# A nanobody against bovine sperm acrosome membrane-associated protein 4

The starting design is a 122-residue nanobody that meets its target, sperm acrosome membrane-associated protein 4 from Bos taurus, with its three CDR loops and part of its framework.

Target sequence: VKDCVFCELTDSTSCPGTSMRCGDDEDCFTGHGVAPGVGPIINKGCVHATSCGHEEPINYMGVTYSLTTNCCTGHMCN

Starting design: QVQLQESGGGLVQPGGSLRLSCAASGYTISLRAMNWVRQAPGEGREWVSGISGRSGRTYYADSVKGRFTIARDNVKNTLYLLMDSLKSDDTAVYYCARQGVFYYSGEQYDYWGQGTQVTVSS

In silico complex, binder last:
Amino acid sequence: VKDCVFCELTDSTSCPGTSMRCGDDEDCFTGHGVAPGVGPIINKGCVHATSCGHEEPINYMGVTYSLTTNCCTGHMCN
Amino acid sequence: QVQLQESGGGLVQPGGSLRLSCAASGYTISLRAMNWVRQAPGEGREWVSGISGRSGRTYYADSVKGRFTIARDNVKNTLYLLMDSLKSDDTAVYYCARQGVFYYSGEQYDYWGQGTQVTVSS
Repeated sequence: VKDCVFCELTDSTSCPGTSMRCGDDEDCFTGHGVAPGVGPIINKGCVHATSCGHEEPINYMGVTYSLTTNCCTGHMCN
Repeated sequence: QVQLQESGGGLVQPGGSLRLSCAASGYTISLRAMNWVRQAPGEGREWVSGISGRSGRTYYADSVKGRFTIARDNVKNTLYLLMDSLKSDDTAVYYCARQGVFYYSGEQYDYWGQGTQVTVSS
């Protein structure tokens, strides 16, 4: 059990977030989403460790982004 | 617990206007991105409009740009969709939906309202 920064998916440059409790099989992550011709999106939270490093499509406000998940293992490391 | 309740739907003639409301409880509406999604009979769900959480930036599907306006009232904790110049193609059940976290279920939205029917016919 560890705490991570949580912030909702946003197109803002700032993602200050709050603390959220994560499960034993989860790591903290920062997600970075990119799409042609638009600015990036970001989120933070917990993810199952098996999902770290994955790139997957996500829709935000009608645009499909390629979201890459970067994980870390320390308390509030993201 | 988070709950979303839509209202304001009804029957209108083409060219008419409606204002939909979505009362939120269990969280502060400005902390999360919120969306309107509609479903016409026999069709899949179609994203209509969204508003970002902190910044309040608004977004629209091409099919509704210039006709619909998304807004929220942080005092009343309520999301709105102002619909002008309605067309028969706008006939659908309209849902408010909160942007989900991307990982837990694969679902784009983590909470939905019950929906409100909008019917545009002459």

Numbering is sequential along each chain and follows no antibody scheme. All structures and outcomes here are a structural model's predictions, unverified by experiment.

In the binder's CDR1, R32 rests against target E8, and the A33 backbone hydrogen-bonds to it. In CDR2, R54 lies on target P16, R57 forms a salt bridge with target D11, and Y59 hydrogen-bonds to D11 while touching target M61. Framework W47 covers target M61 and G62. In CDR3, V101 meets target F6, F102 nestles among target F29, E56, I58 and L67, and Q108 hydrogen-bonds to target N59.

Each trial swaps binder residues in the working design, the best so far.

## CDR2 and neighbouring loops

Trial 1. Does R54Y make this a better or a worse binder?

Result: Neither; predicted binding stays comparable, and the swap is dropped. The tyrosine lies against target C7 and T10 instead of P16. CDR3 gains hydrogen bonds, but binder A33 and V101 lose their contacts with target E8 and F6, so gains and losses may cancel.

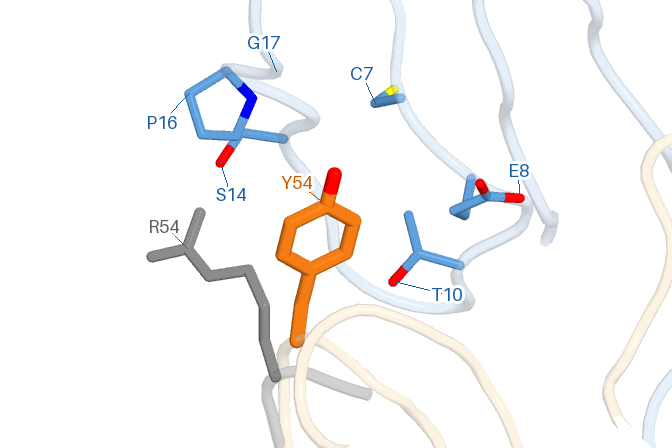
R54Y, with the old side chain in gray, the new one in orange, and target residues including C7, T10 and P16 in blue. Each close-up shows one of several predicted models, with close polar atoms joined by dashes; some don't hold up in repeat predictions, and the text doesn't count them.

Trial 2. Does S52V/G53N/Y104K leave the nanobody binding better or worse than the working design?

Result: Neither; modelled binding looks about equal, and the starting design stays. V52 and N53, like their predecessors, only graze the target, while K104 loses the tyrosine's faint touch on target E26. The pose shifts, giving binder R54 hydrogen bonds to target S12 and S14 but again costing the contacts of binder A33 and V101.

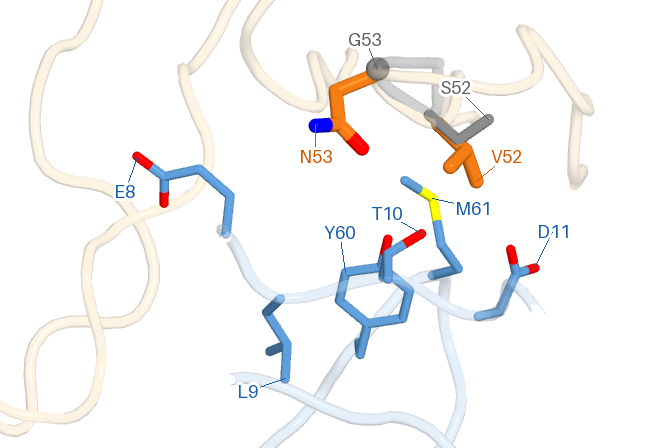
S52V and G53N beside target E8 to D11, Y60 and M61.

Trial 3. Is it correct to say that Y103R outperforms the working design?

Result: No; predicted performance is on par, so Y103 remains. The tyrosine brushes target V47 and S51, whereas arginine finds no lasting partner. The binder repositions, gaining hydrogen bonds to target E8 and the N59 backbone while losing the one from its own Q108. The ring seems dispensable in this setting.

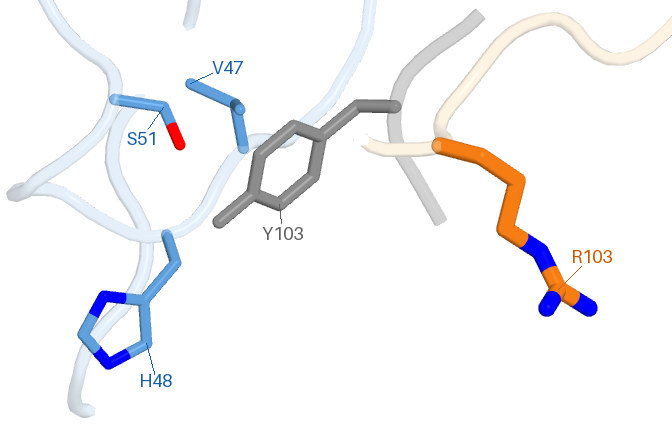
Y103R near target V47, H48 and S51.

Trial 4. Can A33W/G50W/Q99V be regarded as beneficial for engaging the target?

Result: No, it is predicted to be highly detrimental and is discarded. Beforehand, binder A33 bonds to target E8, G50 skims target M61, and Q99 lightly touches target L9, N59 and Y60. The variant cannot be placed with confidence. Two tryptophans replacing tiny residues may crowd the interface, though no single swap can be blamed.

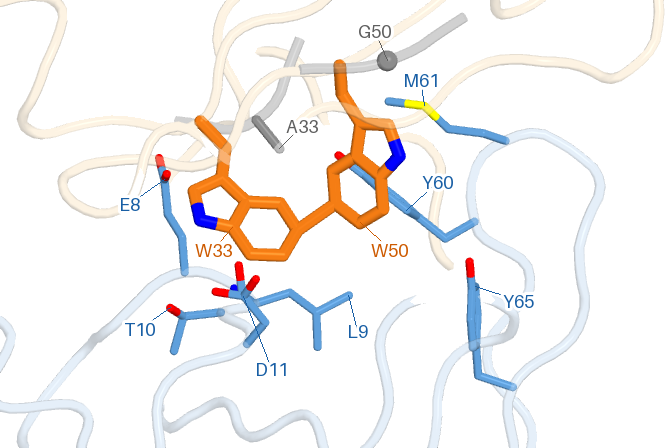
A33W and G50W with target residues including E8, Y60 and M61.

## CDR3 and the CDR1 contact

Trial 5. How does Y104G alter the interaction with the target?

Result: It leaves the predicted interaction essentially unaltered and is not adopted. A glancing contact with target E26 gives way to one with E56, and binder Q108 loses its hydrogen bond to target N59. The large side chain apparently contributes little.

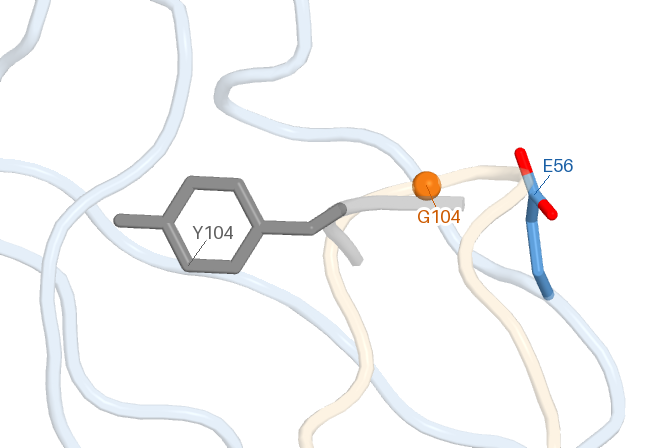
Y104G near target E56, with the old binder laid onto the new pose.

Trial 6. Is the A33V/Y104G variant a weaker or stronger partner for the target?

Result: Slightly stronger, by prediction, and it becomes the working design. V33 keeps the backbone hydrogen bond to target E8 and adds packing against E8, Y60 and M61. G104 grazes target E56, and binder Q99 gains a bond to the target N59 backbone. Since Y104G alone changes little, valine probably makes the difference, its small nonpolar branches reaching a tyrosine and methionine that alanine leaves uncovered.

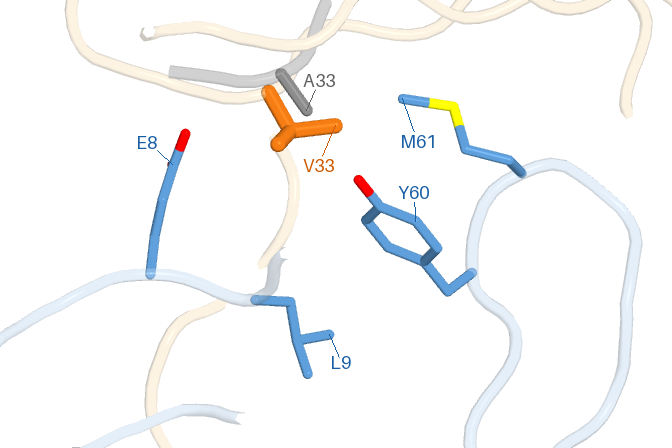
A33V among target E8, L9, Y60 and M61.

Trial 7. Would Q108Y turn this into a better or a worse binder?

Result: A far worse binder in the model, so the swap is rejected. Glutamine lies against target I58 and N59 and hydrogen-bonds to the N59 backbone. With tyrosine, no reliable pose emerges. A rigid ring may be too bulky so close to the target's strand.

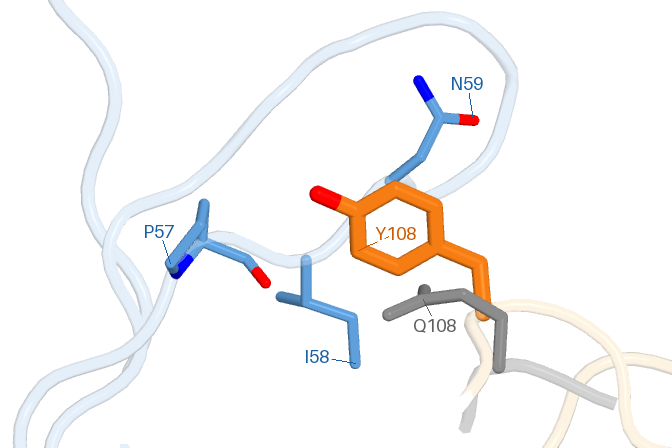
Q108Y beside target P57, I58 and N59.

Trial 8. Does S52I/F102M/Y103W leave binding better or worse than in the working design?

Result: Far worse, as computed, and none of the swaps is kept. In the working design, S52 skims target Y60 and M61, F102 no longer holds a steady contact, and Y103 rests on target L9 and I58. The variant has no dependable placement. Extra bulk at 52 or 103 could be responsible, but the effects cannot be separated.

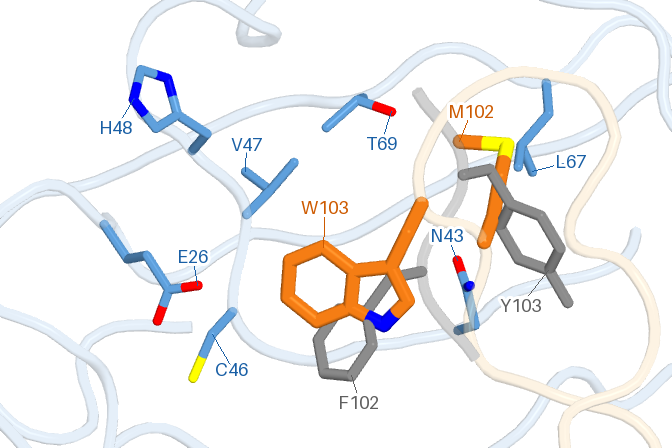
Y103W and F102M with target residues including N43, C46, V47 and L67.

Trial 9. Is it correct to say that Q108S outperforms the working design?

Result: Yes; it is predicted to bind better and is carried forward. Serine gives up packing on target I58 but keeps both the contact with N59 and the bond to its backbone. Binder Y109 gains a hydrogen bond to target N59, and the binder G53 backbone gains one to target E8. Taken with Q108Y, this suggests that a small polar residue lets the loop settle against the strand.

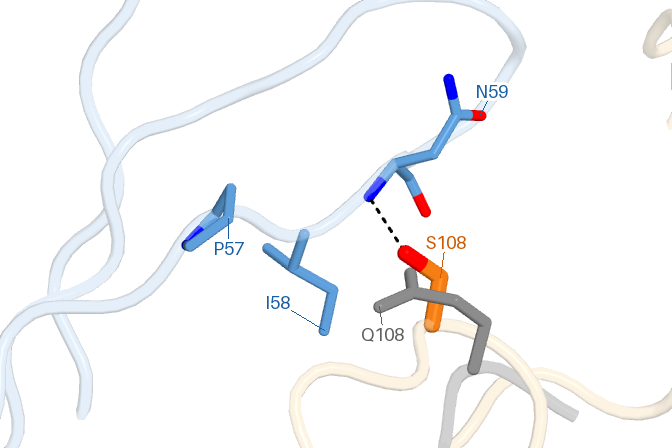
Q108S beside target P57, I58 and N59.

## The margins of the interface

Trial 10. Can F102Y be regarded as beneficial for engaging the target?

Result: No, the prediction is that it is probably detrimental, and it is set aside. Phenylalanine just reaches target E56, while tyrosine has no consistent partner. Binder Y59 and Y103 gain packing, but the new hydrogen bonds from binder G53 and Y109 disappear, which may outweigh that gain.

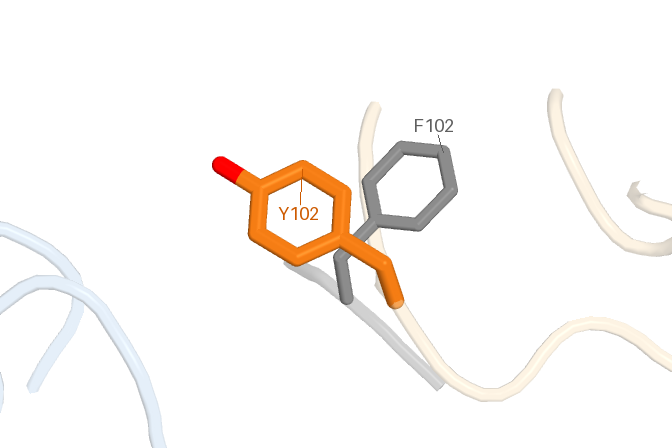
F102Y, with no target residue close enough to be drawn.

Trial 11. How does S52A/S55G alter the interaction with the target?

Result: The predicted interaction is diminished, and the working design stands. Position 52 grazes target M61 either way, and position 55 has no stable contact. Binder V101 and Y103 gain packing, but V33 and G53 lose their hold on target E8. The harm seems indirect, perhaps arising from a change in CDR2's shape.

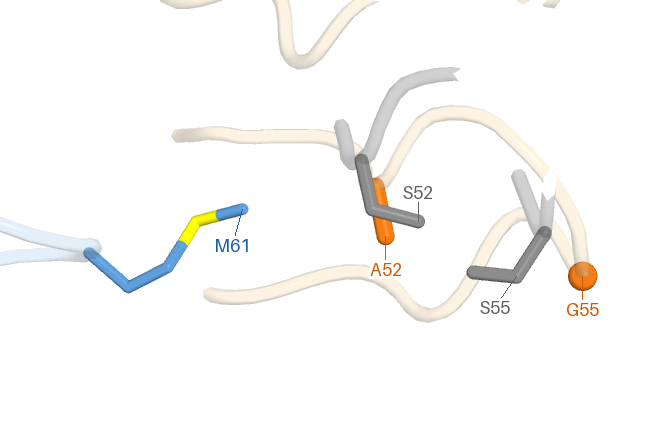
S52A and S55G with target M61.

Trial 12. Is the L31E/S52A/F102Y variant a weaker or stronger partner for the target?

Result: Stronger, the model suggests, and all three swaps enter the working design. Positions 31 and 52 still only brush target E8 and M61, respectively, and position 102 moves its light touch from target E56 to C46. These contacts do not explain the gain. F102Y alone is probably unfavorable, so the credit stays with the combination.

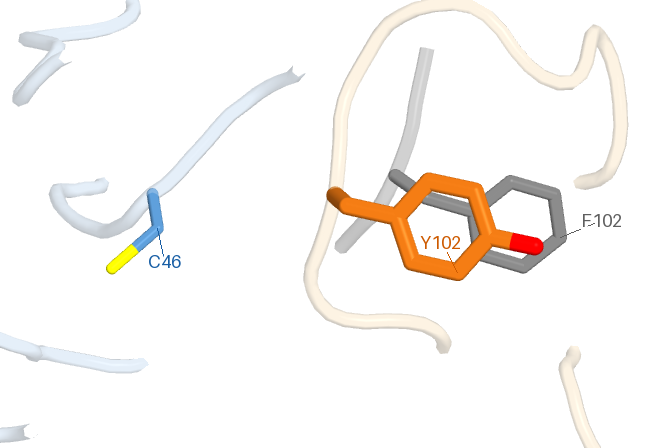
F102Y near target C46.

## Small residues in the loops

Trial 13. Does G106Y make this a better or a worse binder?

Result: A worse binder, by prediction, so glycine stays. Its backbone hydrogen-bonds to target E56. Tyrosine instead leans on E56 and bonds to target S51. Although binder R54 and Y102 gain contacts, G104 loses its backbone bond to target E56 and Y103 leaves target L67. Glycine may allow a loop shape that presents backbone amides to the glutamate.

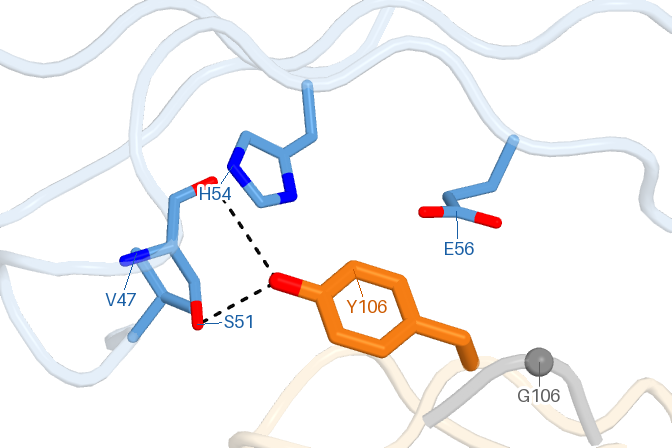
G106Y with target V47, S51, H54 and E56.

Trial 14. Does S55G leave binding better or worse than in the working design?

Result: Worse, as modelled, and serine is retained. Neither residue steadily touches the target, yet binder V33 loses its packing on target Y60 while Y102 picks up target M20. Glycine may loosen CDR2 and disturb neighbouring CDR1, which would also fit trial 11.

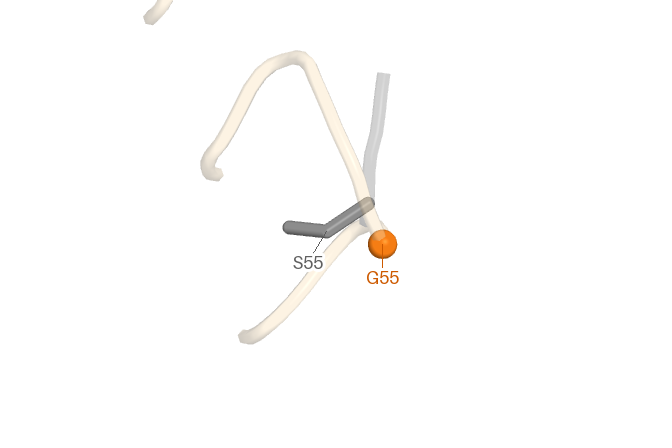
S55G, with no target residue near enough to be drawn.

Trial 15. Is it correct to say that V33H/A52M outperforms the working design?

Result: No; it is predicted to underperform by a wide margin and is discarded. V33 fits against target E8 and Y60, and A52 skims target M61, whereas the variant yields no trustworthy pose. Both swaps add bulk, so crowding is plausible, although neither is tested alone.

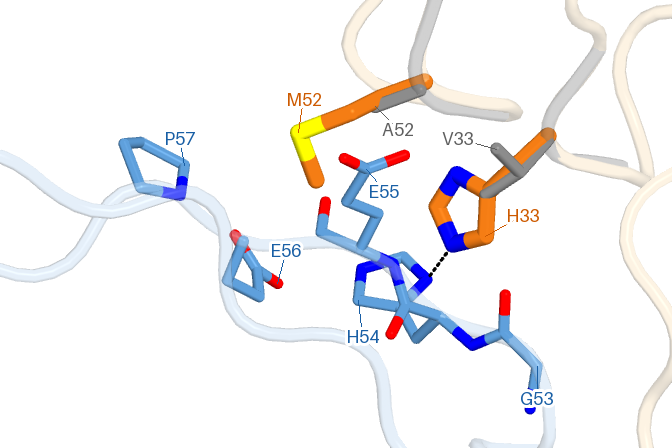
V33H and A52M with target G53 to P57, the old binder laid onto the new pose.

## What the target wants from a binder

The best design overall comes from trial 12 and carries L31E/A33V/S52A/F102Y/Y104G/Q108S. It is predicted to bind far better than the start, with moderate confidence in its interface.

Final design: QVQLQESGGGLVQPGGSLRLSCAASGYTISERVMNWVRQAPGEGREWVSGIAGRSGRTYYADSVKGRFTIARDNVKNTLYLLMDSLKSDDTAVYYCARQGVYYGSGESYDYWGQGTQVTVSS

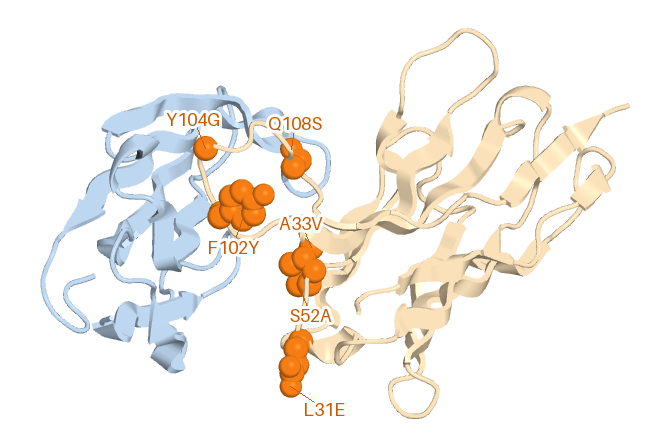
The whole final complex, with the target pale blue, the binder pale orange, and side chains that differ from the start as orange spheres.

Around target E8, Y60 and M61, the predictions favor a compact nonpolar residue, valine, at binder position 33, beside an R32 that forms a salt bridge with E8. The binder's aromatic W47 and Y59 cover target M61, and Y59 also hydrogen-bonds to target D11.

Along the target strand from E56 to N59, they favor small residues and hydrogen bonds involving backbone. Binder G104 and G106 bond to target E56, while S108, Q99 and Y109 bond to target N59. Nearby, binder V101 and Y103 supply nonpolar packing on target F6 and L67.

The predictions argue against tyrosine at binder positions 106 and 108, glycine at 55, and combinations that put large side chains at 33, 50 or 52. Added contacts are not enough in themselves: several variants gain packing yet are predicted to bind worse as they lose contacts with target E8, E56, N59 or Y60.